# Editing an antibody Fv against holo-[acyl-carrier-protein] synthase

Target, holo-[acyl-carrier-protein] synthase: MKVIGIGIDVVEVDRIKSSVEEFSERFLNRVFTKSEQEYCHKQKMPELHLAARFAAKEAVAKAFGTGIGTELGWLDMEILRKESGEPEVQLRGDAKEYARQRRVKQIMVSLTHAKQYAAANAVILGT

Starting Fv, numbered sequentially along each chain: VH: EVQLQQSGPELVKPGASVKISCKASGYTFTSSAINWVKQSPEKSLEWIGEMFIRLGVITYNQNFKAKATLTVDQSSSTAYMQLKSLTSEDSAVYYCARDVNYDVKIDVMELDVWGTGTTVTVSS VL: DIQMTQSPASLSASVGATVTITCRTSENIGITLAWYQQRQGKSPQLLVYAASRLADGVPSRFSGSGSGTQYSLKINSLQSEDVARYYCQHDSGSTVTFGGGTQLEIK

Here is the predicted structure of the unmutated complex.
């Protein structure tokens, strides 16, 4: 088991808020799964949790070395919470197959946010 | 006033790549999304993909995600589309088009300004 | 994916006539439908958004209507400059789809 890649991303919460104000559900539906949107909107300040998940998806893509687009789509990644409250990444569709081809065994993420910024890192482990 | 100026026509060989530019003027570029559309004689209008400019969020039509790459230079208010591994089926007129949500309560797409169009001809 | 069927594929009418172009969808899309006009050799232009709202600068002889699965573009008092190809368009939130187009000619 070895580290395949490491990624980190920081996003300004106001940029997420502005994008939601500009395009509402059309922006949200391009970036976040319905489950992610439902979870975030139940929180006191949804934009913080949306920003953290945005950063997490960017960090995962950086850890793969690809960016988000062809191999890893925004909706191919879902940031979930375990019972413990620990974040978890679930891959779908083409992204799941791409991870299998790269011999990925585990994707670990950590997320945090403050008033102005959200940040996440990702570590990809495999063989 | 509001304009999307596209780069000129391209004559290219099969297997090559082309990069089309779309320069925006007369409005706040970062508050918009840029869509790309293919028009060919056999197929009407086909949506290629969209970029929400502020965050650089890209969504591709599944049929085009292996063909097209969307990029942006925010400092020059210019969106780009690169098409790769060109074949005769890629010969078409390509448009960029702006979407700006003037009324967020009416959450619909409206491609209110279209670019001048770029004709790509793939020859042997 | 939502299927969009635009009809007729072509039509011909006299100046002053009223014409209607129809767009049918495979499922309910609410108001998420737009209409575009493309004159020969020109870029498309937005006519109608949100099913029934006229874009700025569009003559009032154009109107959009419909809901659910059936939508219409109506042109009253047809003018010679209305010779064009017309397209409906829908954004599902993840995919954008255009109708096949309707070519309008003057008799």
């Amino acid at each position: 088991m070895k580290v395949i890649g490491i990624g980190i991303d920081v996003v300004e919460v106001d940029r997420i808020k502005s994008s939601v104000e500009e395009f509402s559900e059309r922006f949200l539906n391009r970036v976040f799964t319905k489950s992610e949107q439902e979870y975030c909107h139940k929180q006191k300040m949804p934009e913080l949790h949306l920003a953290a998940r945005f950063a997490a998806k960017e960090a995962v893509a950086k850890a793969f070395g690809t960016g988000i687009g062809t191999e890893l789509g925004w909706l191919d990644m879902e940031i979930l919470r375990k019972e413990s409250g620990e974040p978890e990444v679930q891959l779908r569709g083409d992204a799941k197959e791409y991870a299998r081809q790269r011999r990925v065994k585990q994707i670990m993420v950590s997320l945090t946010h403050a008033k102005q910024y959200a940040a996440a890192n990702a570590v990809i482990l495999g063989t | 006033e509001v304009q999307l100026q596209q780069s000129g026509p391209e004559l290219v060989k099969p297997g090559a790549s082309v990069k089309i530019s779309c320069k925006a003027s007369g409005y706040t570029f970062t508050s918009s999304a840029i869509n790309w559309v293919k028009q060919s004689p056999e197929k009407s209008l086909e949506w290629i993909g969209e970029m929400f400019i502020r965050l650089g969020v890209i969504t591709y039509n599944q049929n085009f995600k292996a063909k097209a790459t969307l990029t942006v230079d925010q400092s020059s208010s210019t969106a780009y589309m690169q098409l790769k591994s060109l074949t005769s089926e890629d010969s078409a007129v390509y448009y960029c088009a702006r979407d700006v949500n003037y009324d967020v309560k009416i959450d619909v797409m409206e491609l209110d300004v279209w670019g001048t169009g770029t004709t790509v001809t793939v020859s042997s | 994916d939502i299927q969009m069927t635009q009809s007729p594929a072509s039509l011909s009418a006299s100046v002053g006539a009223t014409v209607t172009i129809t767009c049918r969808t495979s499922e309910n899309i609410g108001i998420t439908l737009a209409w575009y006009q493309q004159r020969q050799g020109k870029s498309p232009q937005l006519l109608v958004y949100a099913a029934s709202r006229l874009a700025d600068g569009v003559p009032s002889r154009f109107s959009g209507s419909g809901s659910g699965t059936q939508y219409s573009l109506k042109i009253n008092s047809l003018q010679s400059e209305d010779v064009a190809r017309y397209y409906c368009q829908h954004d599902s939130g993840s995919t954008v789809t255009f109708g096949g187009g309707t070519q309008l000619e003057i008799k």

All structures and effects on binding described here were predicted by computation, and none was measured.

## Heavy S31K

When heavy S31K was made, predicted binding stayed about where it was. In CDR-H1, the serine had packed against target E22 and hydrogen-bonded to it. Lysine kept the packing but lost the bond, and formed no salt bridge despite its complementary charge. Heavy R54 gained packing against target E22, perhaps offsetting the loss. The starting design remained the incumbent, the best design so far.

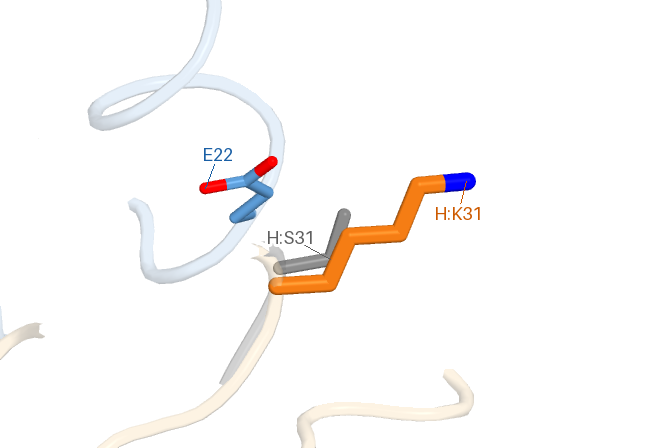
Heavy S31K beside target E22, with the old side chain in gray, the new one in orange and the target in blue. Each close-up shows one of several predicted models, with close polar atoms joined by dashes; the text follows the consensus of the predictions, so the two can differ.

## Heavy S31Y/D107E

With heavy S31Y/D107E in place, predicted binding fell steeply, and both edits were dropped. Heavy S31 had bonded to target E22, while heavy D107 in CDR-H3 had formed a salt bridge with target R26 and a hydrogen bond to the backbone of target E25. Both replacements were larger, so crowding was possible, but the variant could not be placed reliably on the target and neither edit could be blamed alone.

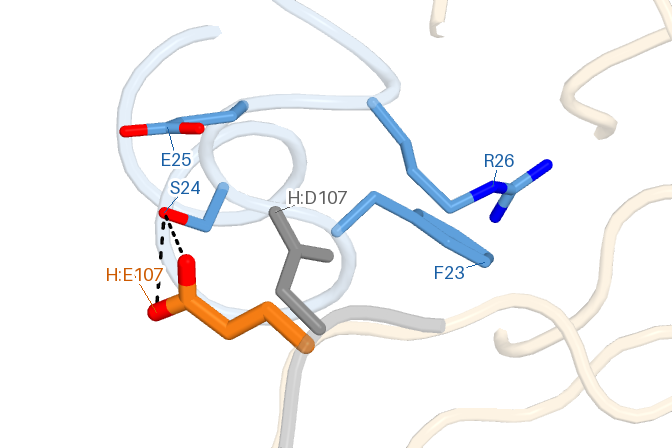
Heavy D107E with target F23, S24, E25 and R26.

## Heavy T30K

Versus the incumbent, heavy T30K was predicted to bind about equally well and was not kept. Threonine and lysine alike only grazed target E22, suggesting that this CDR-H1 position lay too far out for an added charge to matter.

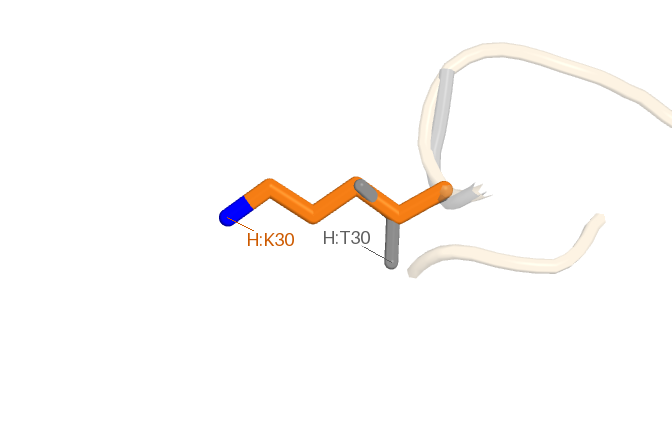
Heavy T30K, with no target residue near enough to draw.

## Heavy L55E

Judged against the incumbent, the heavy L55E variant's modelled hold was far looser, so leucine stayed. From CDR-H2, it had nestled against target R15, I16, F27 and F54, a largely hydrophobic patch. The variant had no dependable bound arrangement. Burying a carboxylate means stripping away its water, a cost that nearby target R15 probably could not repay.

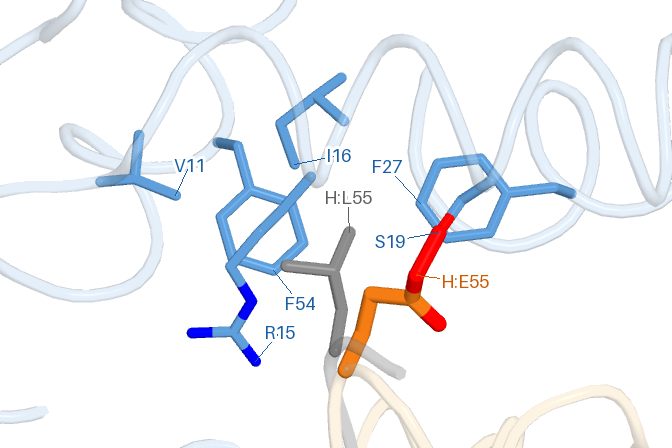
Heavy L55E among target V11, R15, I16, S19, F27 and F54.

## Heavy D99W/V104L

Making heavy D99W/V104L in CDR-H3 sent predicted binding down, and the pair was discarded. Tryptophan replaced the aspartate's salt bridge to target R26 with packing. Heavy V104 had brushed target E21, whereas leucine found no stable partner.

Neighbouring contacts shifted too: heavy E50 gained a salt bridge to target R26, and heavy D107 lost its bond to the backbone of target E25. Removing the aspartate's charge was a plausible cause of the decline, though it was not tested alone.

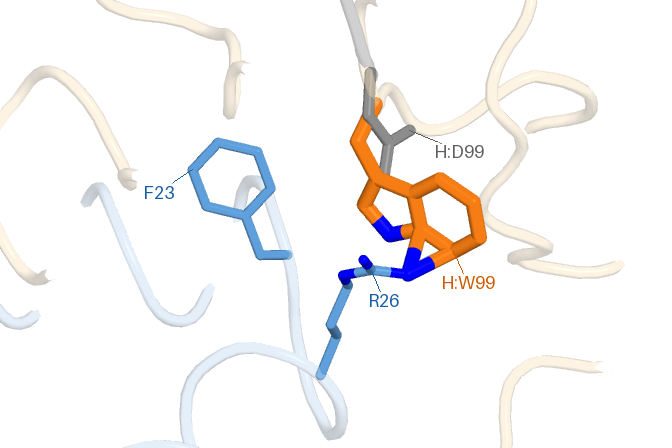
Heavy D99W beside target F23 and R26.

## Heavy T30H

With heavy T30H in place, predicted binding stayed roughly level and the incumbent stood. Like threonine and lysine before it, histidine scarcely reached target E22, again pointing to a peripheral position.

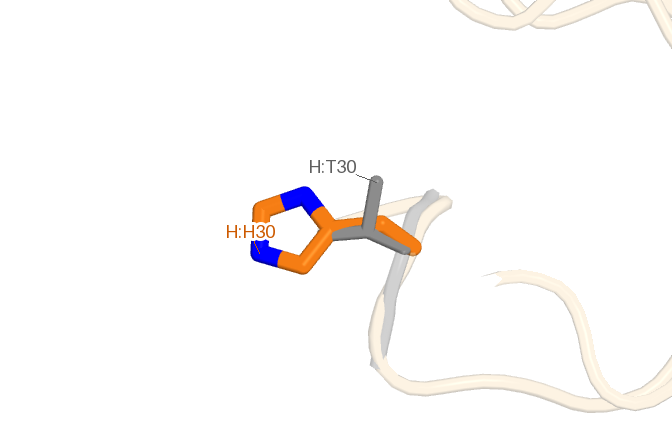
Heavy T30H, with no target residue within drawing range.

## Heavy D107N

Versus the incumbent, heavy D107N was predicted to bind better. The aspartate had paired with target R26 and bonded to the backbone of target E25, but its negative charge had also sat close to that glutamate's side chain. Asparagine, similar in shape but neutral, hydrogen-bonded to target E25 and the backbone of target F23 while packing against target R26.

Relieving repulsion and adding a hydrogen-bond donor apparently outweighed the lost salt bridge, which is why a charge is best judged against all its neighbours. This variant became the incumbent.

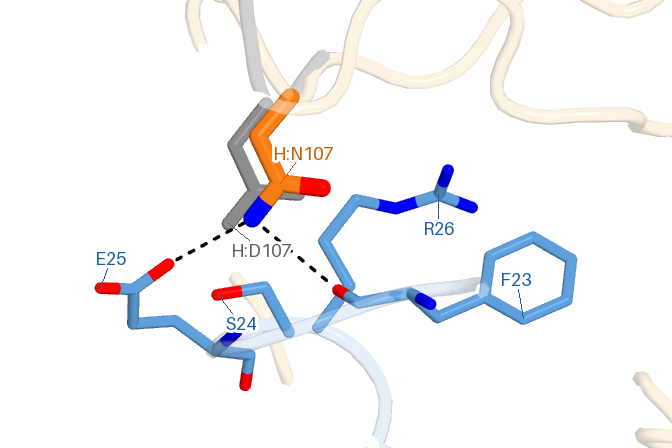
Heavy D107N with target F23, S24, E25 and R26.

## Heavy R54G

Judged against the new incumbent, the heavy R54G variant's predicted hold was much looser, and it was set aside. The CDR-H2 arginine had lain against target R15 and S18 and formed a salt bridge with target E22. Glycine preserved only the hydrogen bond from its backbone to target R15. Heavy S31 and N107 also lost bonds to the target, so the added flexibility or missing side chain may have unsettled adjacent loops.

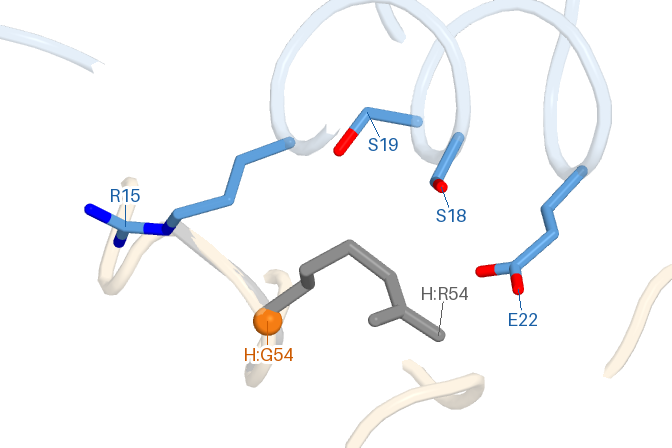
Heavy R54G with target R15, S18, S19 and E22.

## Heavy D99I/M109D

When heavy D99I/M109D was made, predicted binding went down, and neither edit was kept. In effect, the pair moved an acid along CDR-H3. Both new residues packed against target F23 and R26, and the salt bridge to target R26 passed from heavy position 99 to 109, where methionine had made only glancing contact.

Meanwhile, heavy S31 and N101 lost their hydrogen bonds to target E22. A salt bridge rebuilt from another position may not support the same surrounding geometry.

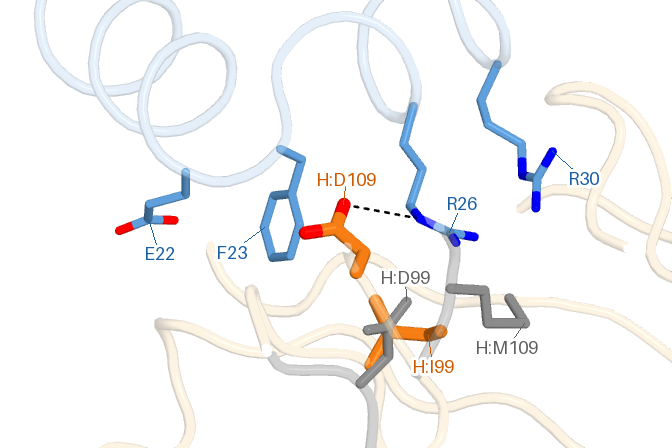
Heavy D99I/M109D with target E22, F23, R26 and R30.

## Heavy L55Y

With heavy L55Y in place, predicted binding fell sharply, and the edit was dropped. No trustworthy placement emerged from which to read new contacts. Tyrosine's broad ring and polar hydroxyl probably fitted poorly where leucine had met target I16, F27 and F54.

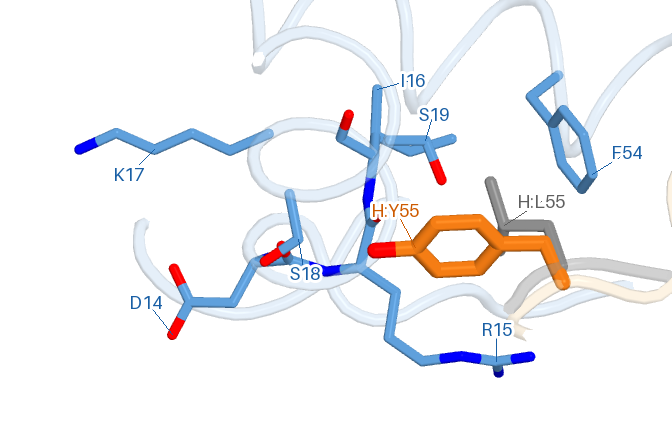
Heavy L55Y laid onto the earlier design's pose, near target R15, I16, S19 and F54.

## Heavy A33R

Versus the incumbent, heavy A33R was predicted to bind far worse and was rejected. The CDR-H1 alanine had only brushed target F23 in the incumbent, and the variant's position on the target was uncertain. A long, positive side chain may have lacked room or repelled target R26. A light contact need not mean that there is space to spare.

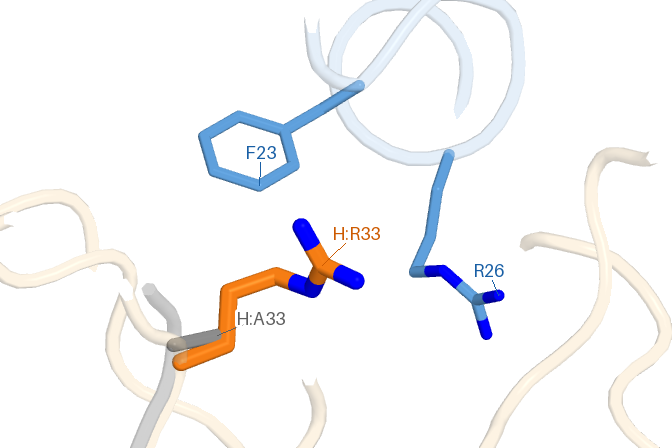
Heavy A33R beside target F23 and R26.

## Heavy V104K/light G93P

Judged against the incumbent, the heavy V104K/light G93P variant's predicted hold was firmer. Valine had skimmed target E21, E22 and S24, whereas the longer lysine packed against both glutamates. Its charge suited that acidic patch, although no salt bridge appeared.

In CDR-L3, proline kept the glycine's backbone hydrogen bond to target R30 and added packing against target N29. Light S92 also gained a backbone bond to target R30, perhaps because proline stiffened the loop, while heavy F52 lost its packing against target R26. The edits' contributions could not be separated, and both joined heavy D107N in the new incumbent.

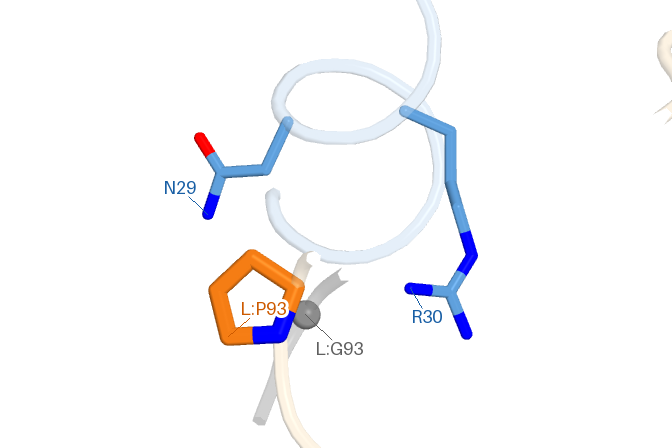
Light G93P beside target N29 and R30.

## Heavy S31L/T59S

Making heavy S31L/T59S drove predicted binding far down, so the incumbent stayed. Leucine touched target E22 but lost the hydrogen bond, and in CDR-H2, removing threonine's methyl group left little contact with target R30. Heavy Y60 also lost its packing against target G69, and heavy V108 its backbone bond to target R26. Since heavy S31K had shed the same bond to target E22 harmlessly, that loss alone seemed an insufficient explanation.

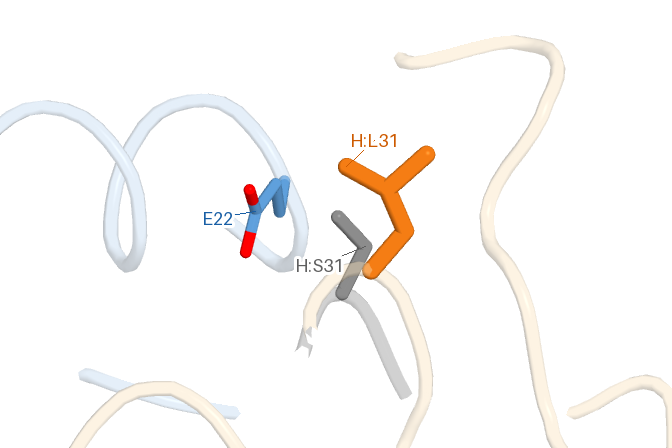
Heavy S31L beside target E22.

## Light D91L

With light D91L in place, predicted binding fell, and the edit was not kept. This CDR-L3 aspartate had formed salt bridges with target R26 and R30 at the start, but only grazed target R26 in the incumbent. Leucine packed against that arginine, yet heavy N101, N107 and V108 all lost hydrogen bonds, despite some gains elsewhere. The acid may still have helped balance the local positive charge.

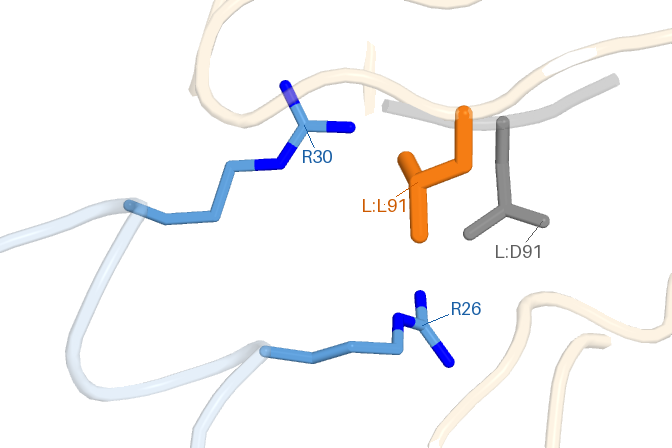
Light D91L beside target R26 and R30.

## Heavy R54H/V57W

Versus the incumbent, heavy R54H/V57W was predicted to bind far worse and was discarded. The complex could not be modelled with confidence. Histidine probably lacked the reach and charge to replace arginine's salt bridge to target E22, while tryptophan may have overfilled the valine's place against target V31, F54 and W74. Either edit, or both, could have been responsible.

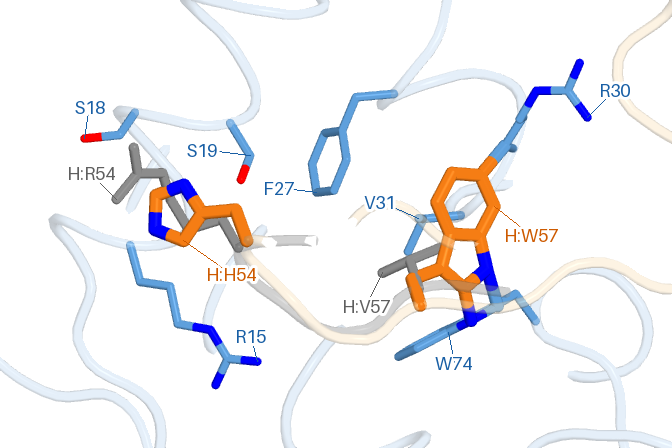
Heavy R54H/V57W with target R15, S18, S19, F27, R30, V31 and W74.

## Heavy R54Y/L55Y

Judged against the incumbent, the heavy R54Y/L55Y variant's computed hold was far looser, and it was dropped. Heavy Y54 merely skimmed target R15 and S18, with no salt bridge to target E22. Heavy Y55 bonded to the backbone of target R15 and lay against target R15 and S19, but gave up leucine's contacts with target I16, F27 and F54. The new hydrogen bond seemed a poor exchange for charge pairing and hydrophobic burial.

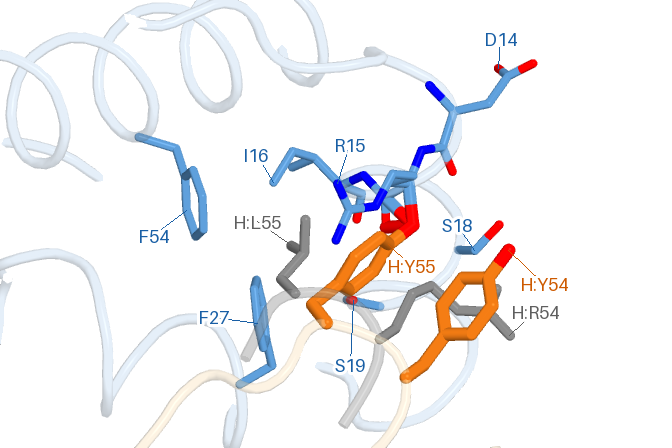
Heavy R54Y/L55Y with target R15, I16, S18, S19, F27 and F54.

## Heavy V108A

When heavy V108A was made, predicted binding hardly moved, and the incumbent stood. The backbone hydrogen bond from this CDR-H3 position to target R26 gave way to a faint contact, and heavy N107 lost its bond to target F23 and its packing against target R26. The contacts did not explain why these losses cost so little.

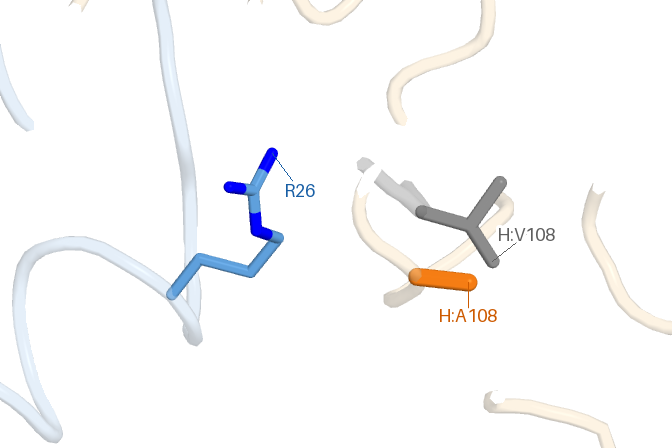
Heavy V108A beside target R26.

## Heavy V104K/D107N with light G93P

The best design overall carried heavy V104K/D107N and light G93P. It was predicted to bind far better than the starting Fv, with a confidently modelled interface.

Final Fv: VH: EVQLQQSGPELVKPGASVKISCKASGYTFTSSAINWVKQSPEKSLEWIGEMFIRLGVITYNQNFKAKATLTVDQSSSTAYMQLKSLTSEDSAVYYCARDVNYDKKINVMELDVWGTGTTVTVSS VL: DIQMTQSPASLSASVGATVTITCRTSENIGITLAWYQQRQGKSPQLLVYAASRLADGVPSRFSGSGSGTQYSLKINSLQSEDVARYYCQHDSPSTVTFGGGTQLEIK

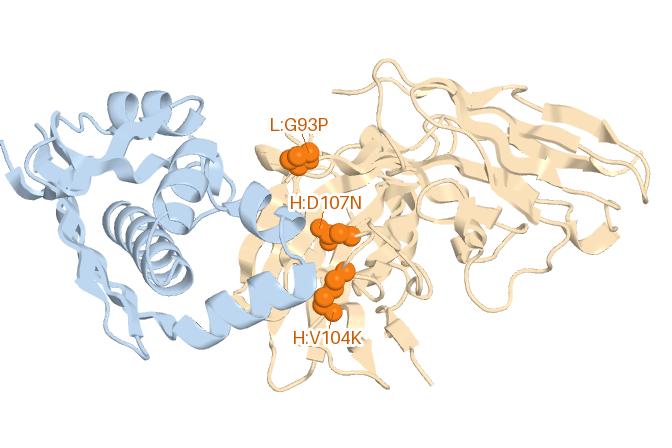
The whole final complex, with the target in pale blue, the binder in pale orange and side chains that differ from the start as orange spheres.

## What this target wants from a binder

The predictions favored compact hydrophobic side chains in CDR-H2, with heavy L55 and V57 covering the patch formed by target I16, F27, V31, F54 and W74, alongside the unedited aromatic heavy F52. Around that core they favored well-placed charges: arginine at heavy 54 for target E22, and aspartates at heavy 99 and light 91 near target R26, which the unedited heavy E50 also engaged.

Beside target E25, they preferred a neutral amide to an acid at heavy 107. Lysine at heavy 104, facing target E21 and E22, and proline at light 93, facing target N29 and R30, were favored as a pair. Heavy 30 and 108 tolerated the edits tried without benefit.

The predictions argued against an acid or tyrosine at heavy 55, arginine at heavy 33, and removal of the charged side chains at heavy 54 and light 91. On the weaker evidence of paired edits, they also discouraged hydrophobic replacements at heavy 99, leucine or tyrosine at heavy 31, tryptophan at heavy 57 and serine at heavy 59.